Editing a minibinder against an Lrp/AsnC ligand binding domain-containing protein

The target, an Lrp/AsnC ligand binding domain-containing protein from Nioella: MMQTVFVQIRCKPGTTYDVAFAIVLKEIHAELYSTSGEYDLLVKLIIPKGDDIGRYINDAFRDVDGIERTLTTLTFKAF

The starting binder, 79 residues long: NNDPGFSPKDRKILVRLIRRIFRLAKKLNKAGDPDEEDVDLLFKLLEELRKFRRYLRKKYGPFEVRVSKKGNIIIRKIN

Computed backbone of the complex, before any changes:
Amino acid sequence: MMQTVFVQIRCKPGTTYDVAFAIVLKEIHAELYSTSGEYDLLVKLIIPKGDDIGRYINDAFRDVDGIERTLTTLTFKAF
Amino acid sequence: NNDPGFSPKDRKILVRLIRRIFRLAKKLNKAGDPDEEDVDLLFKLLEELRKFRRYLRKKYGPFEVRVSKKGNIIIRKIN
């Protein structure tokens, strides 16, 4: 069974599209969006239930250069 | 040897697509006010890359792709 997690990414200046490219190359995402506001990218992740979500995310993004900050939003139930 | 064994044709298509994305990402990162059509094109090319990698994975098995800051492309089989 799978669960949905969203990660907002704030990128270092001048790196947003390199970060997006790296995410696609690693095949991390189910969906990827550019966004307005404090964050630059929104990533939808589909993670197996039972996995350590924090570790999954840390491992997925560890070697992606240009990330300044992330904000993870767990989901529990879709309406 | 970590070569995934792509045909010359398949390797050429993958490399050309990656190079096009790399150059466009660099252009967009430099722009203070990136052109919306160029951003749309980048995301279309990223989706094309995702689809082509799925085709390659089905044909040749799992592999990873990395692109250096200078644009050097490394393709490795995953065992």

The site centered on a target helix bearing Y17, D18, A20, F21, V24 and L25, flanked by G14, T15 and T16 at one end and E27, H29 and A30 at the other. The binder covered it with two helices and a strand. Every structure and binding outcome here was computed, not measured. Each mutant was made from, and compared with, the best design so far, called the reference.

In the presence of I21N and V39I, predicted binding was diminished, and the starting design remained the reference. Binder position 21, in the first helix, still touched target F21, and position 39, in the second, still touched target Y17. Polar asparagine may have been a poorer partner for an aromatic ring, but the contacts did not explain the loss or separate the edits.

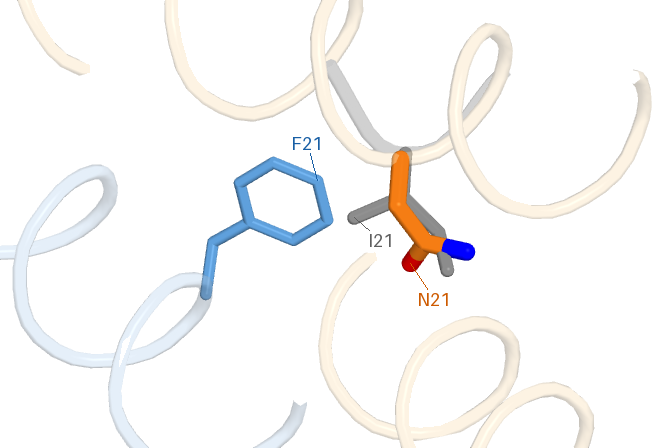
Binder I21N beside target F21, with the old side chain gray, the new one orange and target residues blue. In every panel, a dashed line is a polar contact in that particular model; some don't hold up in repeat predictions, and the text doesn't count them.

For A25F with N29D, the computed verdict was strongly unfavorable. In the reference's first helix, A25 lay against target Y17, while N29 hydrogen-bonded to target D18 and the nearby backbone. The mutant could not be placed reliably on the target. A ring may have overfilled alanine's space, though either edit could have contributed.

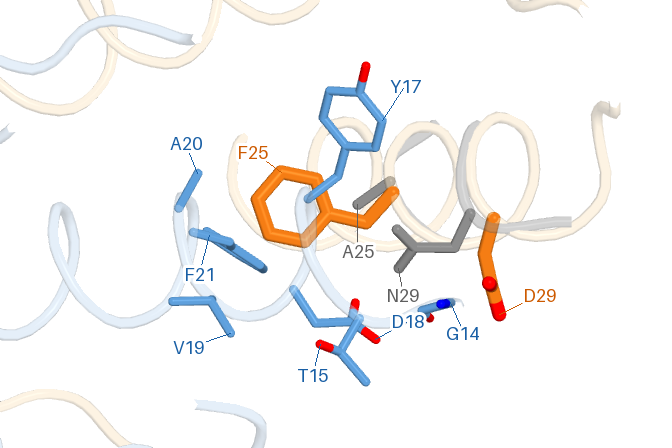
Binder N29D and A25F, overlaid on the reference's pose, near target G14, T15, Y17, D18 and F21.

Scoring A25Y with R57N suggested much poorer binding. Again no dependable arrangement of the chains emerged. Tyrosine put another large ring where alanine had met target Y17, and asparagine removed the charge behind a salt bridge from the binder's second helix to target E27. Crowding at position 25 was a plausible common cause of this result and the previous one.

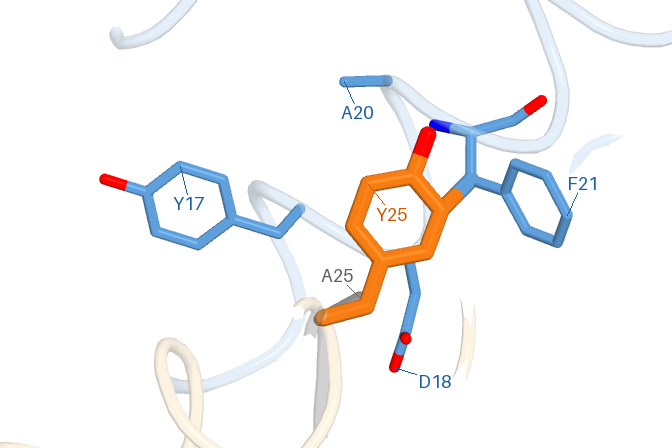
Binder A25Y near target Y17, D18, A20 and F21.

When the binder was edited by L42F, it was predicted to bind more strongly, and this mutant became the reference. Leucine, in the second helix, had touched target Y17; phenylalanine kept that contact and reached target A20. The broader hydrophobic face apparently outweighed the loss of binder V39's contact with target Y17 and of binder R50's hydrogen bonds to the target backbone.

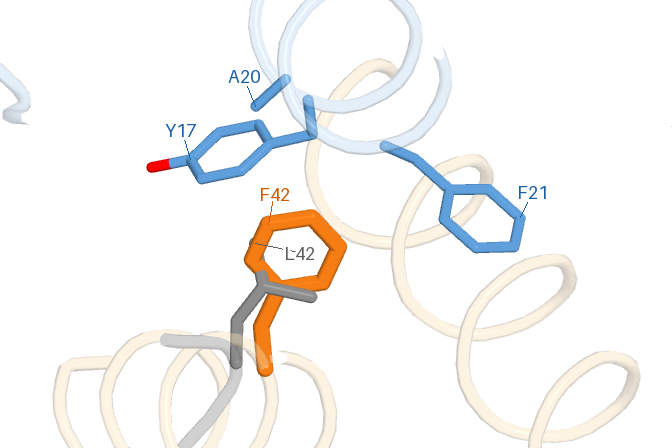
Binder L42F beside target Y17, A20 and F21.

With L28A and L46K in place, the binder fell far below the reference in predicted binding. Binder A28 still reached target Y17, but K46 kept only target V24, whereas leucine had also met target F21. Burying a charge in this hydrophobic patch was the likelier cost, although the edits were not tested separately.

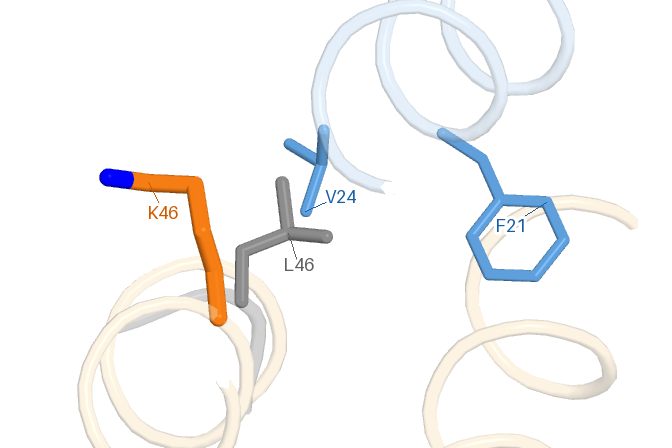
Binder L46K beside target F21 and V24.

After I21Y and K69R, the binder was expected to hold the target far more loosely than the reference did. Binder I21 had rested against target F21, and K69, in a binder loop, had formed a salt bridge with target D65. The mutant's placement was too uncertain to read contacts from. Since arginine preserves the charge, the bulky tyrosine seemed the more probable cause.

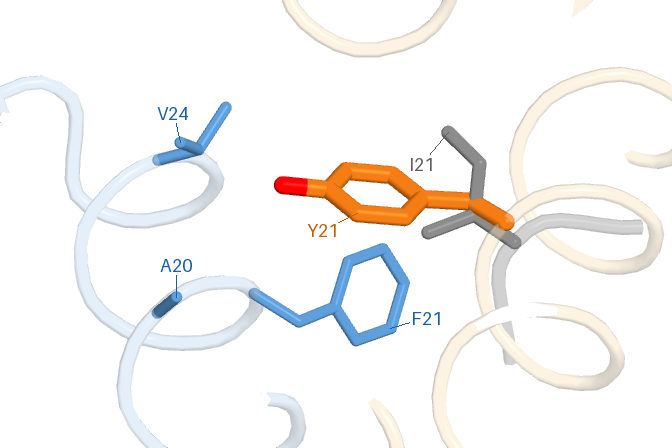
Binder I21Y near target A20, F21 and V24.

In the presence of F22K and R50H, modelled binding appeared unaffected, and the reference was kept. Binder K22 still lay against target F21, perhaps because lysine's hydrocarbon stem can partly replace a ring. Binder R50 had only grazed target A30, so little was lost when histidine found no lasting partner. The salt bridge from binder K26 to target D18 disappeared, while binder I18 and L49 gained hydrophobic contacts.

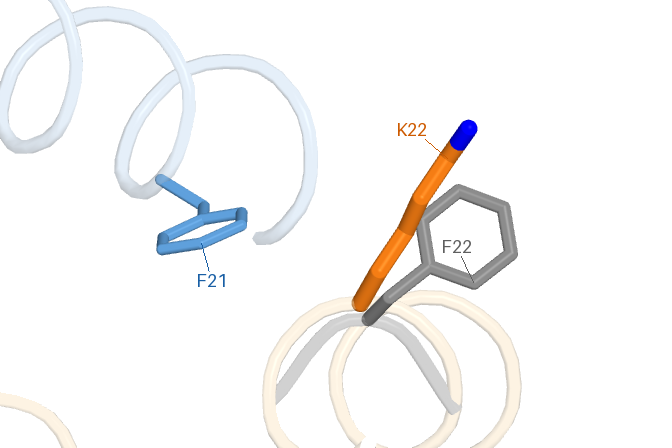
Binder F22K beside target F21.

For K26Q with L49N, the predicted verdict was unfavorable. Glutamine at binder position 26 gave up the salt bridge with target D18 and scarcely reached it. Binder L49 had brushed target F21, V24 and L25, whereas asparagine brushed only V24. Either the lost charge pair or a polar group beside the hydrophobic patch could have accounted for the decline.

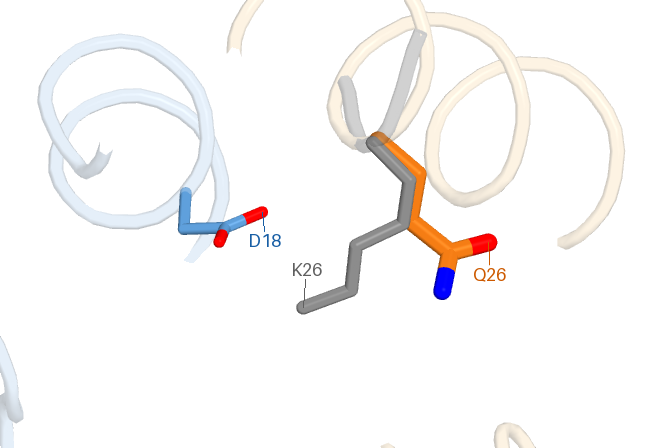
Binder K26Q beside target D18.

Scoring I13R suggested unchanged binding, and the edit was not carried forward. Neither side chain at this position in the binder's first helix made persistent contact with the target, which probably explained why so large a chemical change mattered so little.

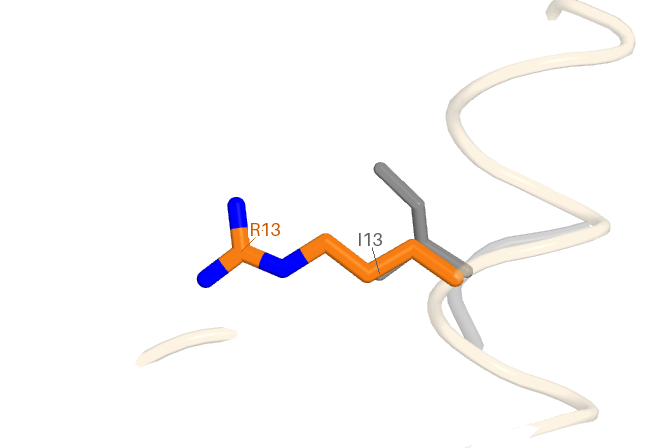
Binder I13R, with no target residue near enough to be drawn.

Once edited by I21Y and A25N, the binder was predicted to bind much less strongly. The original residues had met target F21 and Y17, respectively, and the mutant had no trustworthy bound arrangement. Every enlargement of binder A25, and both appearances of I21Y, had now accompanied such a result. That suggested limited room beside the target's rings, though none of these edits was made alone.

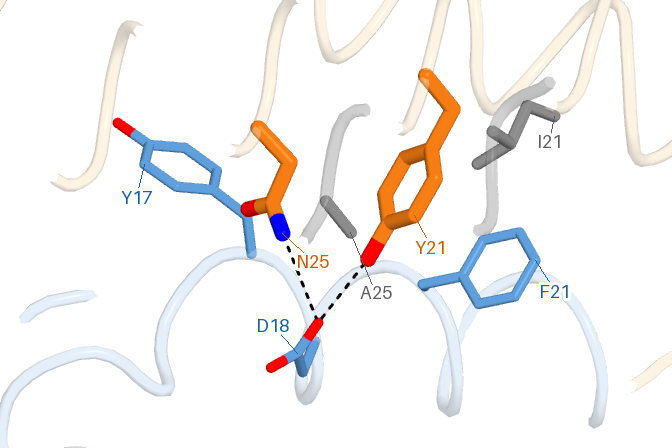
Binder I21Y and A25N near target Y17, D18 and F21.

With N29H and R50T in place, the binder outperformed the reference in predicted binding and replaced it. The binder's new H29 hydrogen-bonded to target D18 and the backbone of target G14. At the other end of the site, binder T50 touched and hydrogen-bonded to the target's own H29, where arginine had made little contact. Binder V39 and F43 also met target Y17, while binder K26 lost its salt bridge. Either edit could have supplied the gain.

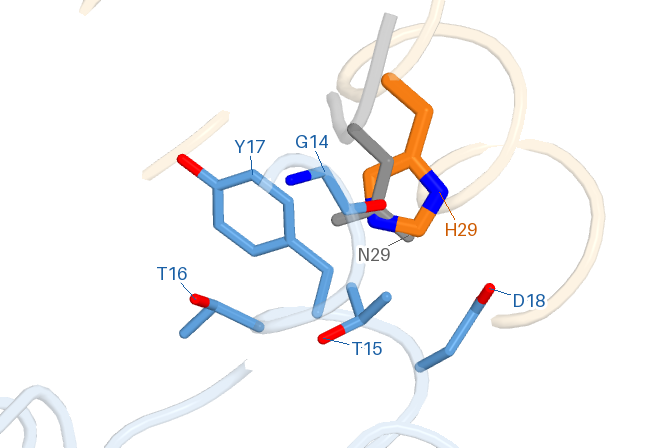
Binder N29H beside target G14, T15, T16, Y17 and D18.

After H29Y, the binder was expected to hold on about as tightly as the reference, which stayed in place. Tyrosine touched only target G14, giving up histidine's hydrogen bonds and its contacts with target T15, Y17 and D18. The contacts did not explain why this cost so little.

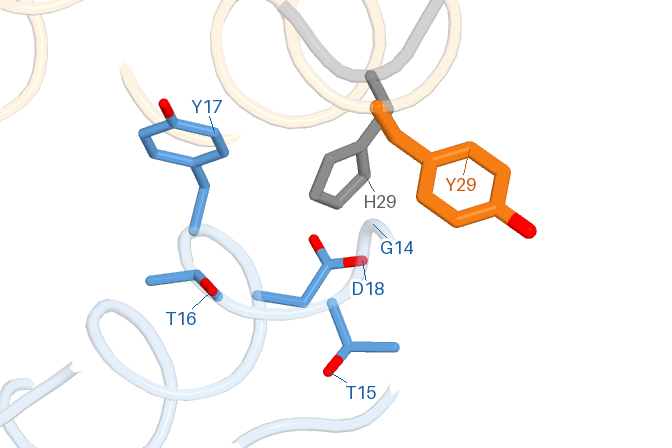
Binder H29Y beside target G14, T15, T16, Y17 and D18.

In the presence of T50R, computed binding was diminished. This reversal isolated binder position 50 and supported a role for threonine in the earlier gain. Arginine hydrogen-bonded to the backbone of target H29 and A30, but threonine's close fit against target H29 was gone, and neighboring binder L49 lost target F21 and V24. The shorter side chain may have let the second helix sit more snugly.

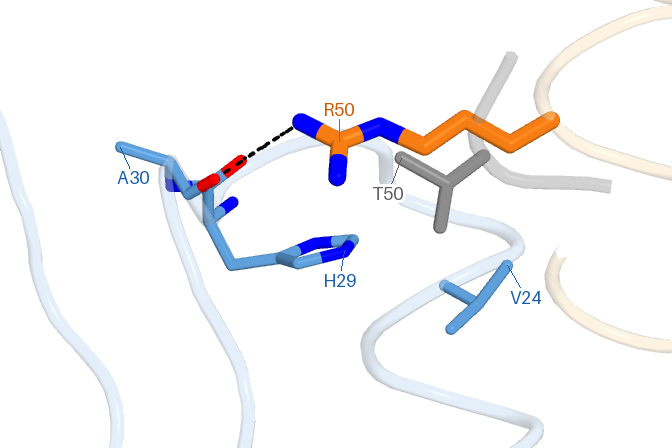
Binder T50R near target V24, H29 and A30.

For F22L with T50F, the modelled verdict was strongly unfavorable. Binder L22 still met target F21, and binder F50 still met target H29, but without a hydroxyl to form the hydrogen bond. Binder R54 also lost a hydrogen bond to the backbone of target A30. A bulky ring may have disturbed this polar edge, although F22L could have shared the blame.

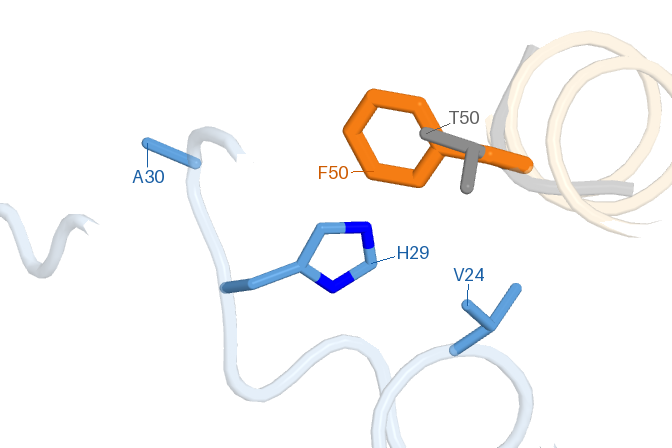
Binder T50F near target V24, H29 and A30.

Scoring I18V suggested no real change in binding, so the reference kept isoleucine. Valine, in the binder's first helix, preserved the contact with target L25 and added target F21. These similar branched side chains seemed interchangeable here.

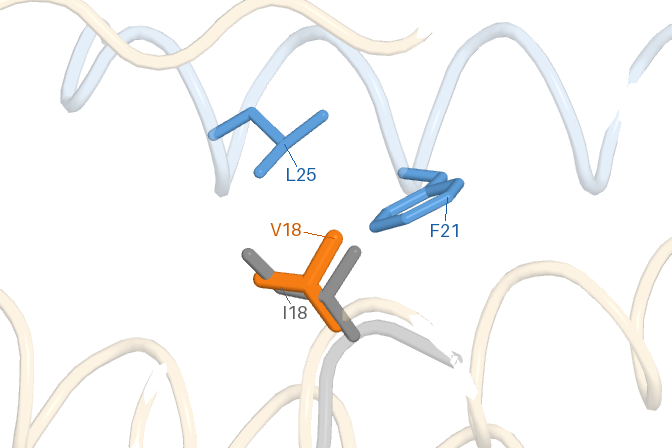
Binder I18V beside target F21 and L25.

When edited by F43D and T50M, the binder was predicted to bind far less strongly. Binder F43 had lain against target Y17 and S34, whereas aspartate engaged nothing consistently. Binder M50 touched target V24 in place of target H29, and binder R54 again lost its backbone hydrogen bond. Aromatic packing and polar contacts vanished together, so their costs could not be separated.

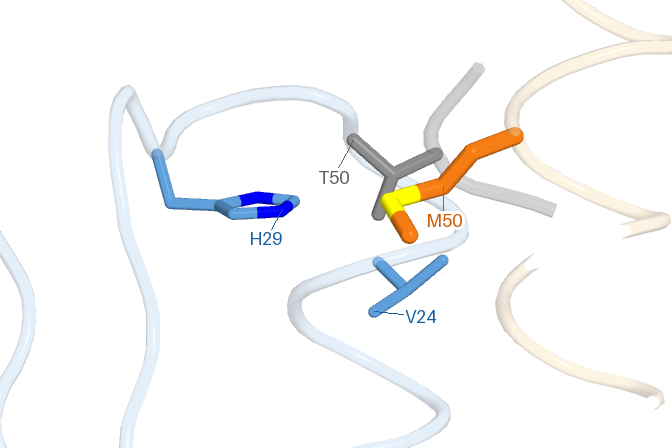
Binder T50M near target V24 and H29.

With F42W in place, the binder underperformed the reference in predicted binding. Tryptophan touched target Y17 and A20, where phenylalanine in this reference touched only Y17, but binder V39 and F43 both lost target Y17. Reaching A20 was evidently not enough. Phenylalanine may have filled the space better than leucine without disturbing its neighbors as much as tryptophan.

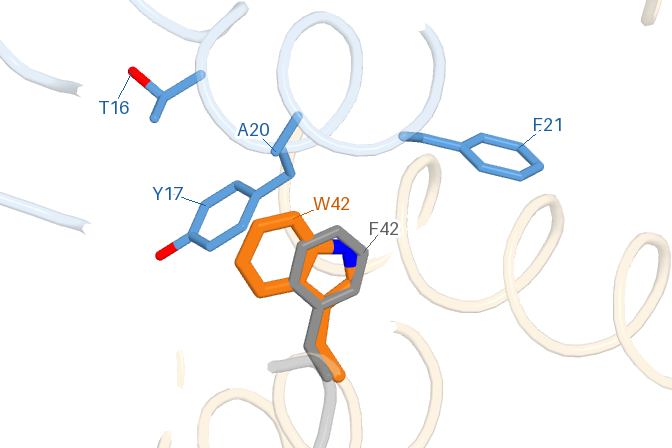
Binder F42W near target T16, Y17, A20 and F21.

After H29D and R53L, the binder was expected to hold the target more tightly, and this mutant became the reference. Binder D29 hydrogen-bonded to the backbone of target T16, Y17 and D18. These residues begin a helix, where exposed amide groups suit a negative side chain. Binder L53 gave up arginine's salt bridge with target E27 and its hydrogen bond to the target L25 backbone, resting instead against target V24 and E27. Neither edit could claim the gain alone, but aspartate's fit here pointed to A25F as the likelier problem in the earlier pairing with N29D.

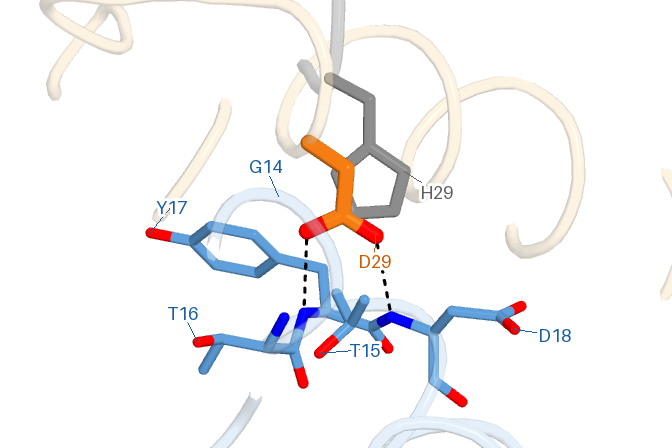
Binder H29D beside target G14, T15, T16, Y17 and D18.

In the presence of I18A and L53M, predicted binding appeared unaffected, and neither edit was kept. Binder A18 lost target L25 and only skimmed target F21. Binder M53 kept target E27 and exchanged target V24 for L25, which binder L49 now also touched. That new coverage may have offset the shorter side chain at position 18.

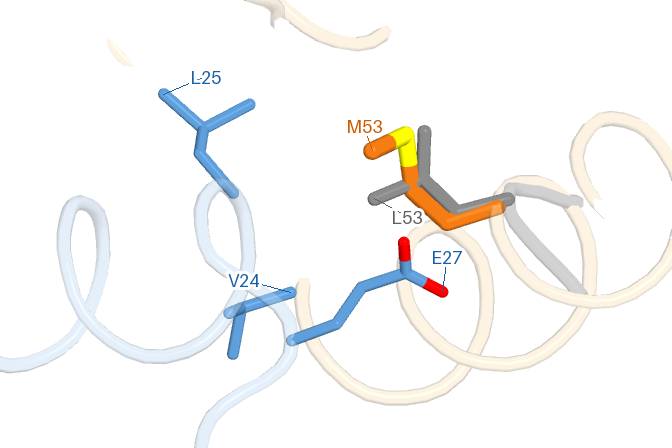
Binder L53M near target V24, L25 and E27.

The best design overall carried N29D, L42F, R50T and R53L relative to the start. Its interface was modelled with confidence, and its predicted binding was far better than the starting binder's.

Its sequence: NNDPGFSPKDRKILVRLIRRIFRLAKKLDKAGDPDEEDVDLFFKLLEELTKFLRYLRKKYGPFEVRVSKKGNIIIRKIN

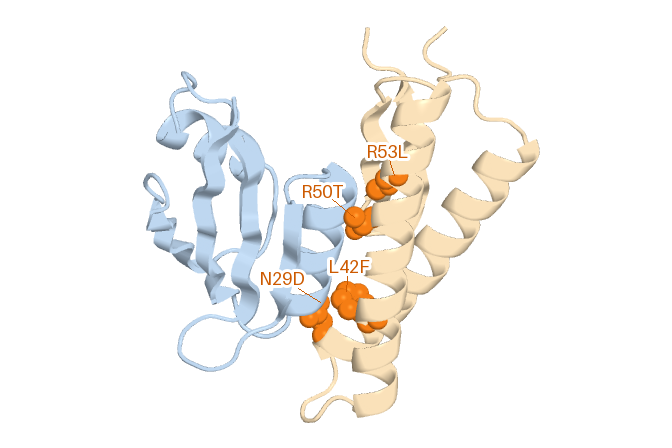
The whole final complex, with the target pale blue, the binder pale orange and side chains that differ from the start as orange spheres.

Taken together, the predictions favored a close hydrophobic cover over target Y17, A20, F21, V24 and L25. Binder F42, F43, L46 and L49 supplied it from the second helix, supported by I21, A25 and L28 in the first and V65 and V67 in the strand. The clearest preference was for phenylalanine at binder position 42, over both leucine and tryptophan.

At the edges, they favored compact hydrogen-bonding groups: threonine over arginine at binder position 50, facing target H29, and, less certainly, aspartate at binder position 29, capping the target helix. That aspartate came together with leucine at position 53, where a salt bridge seemed dispensable. Binder positions 13 and 18 tolerated the changes tried. The predictions disfavored anything tested that was larger than alanine at binder position 25, tyrosine or asparagine at 21, large side chains at 50, and charged or polar replacements at 43, 46 and 49, though most of these cautions rested on paired edits.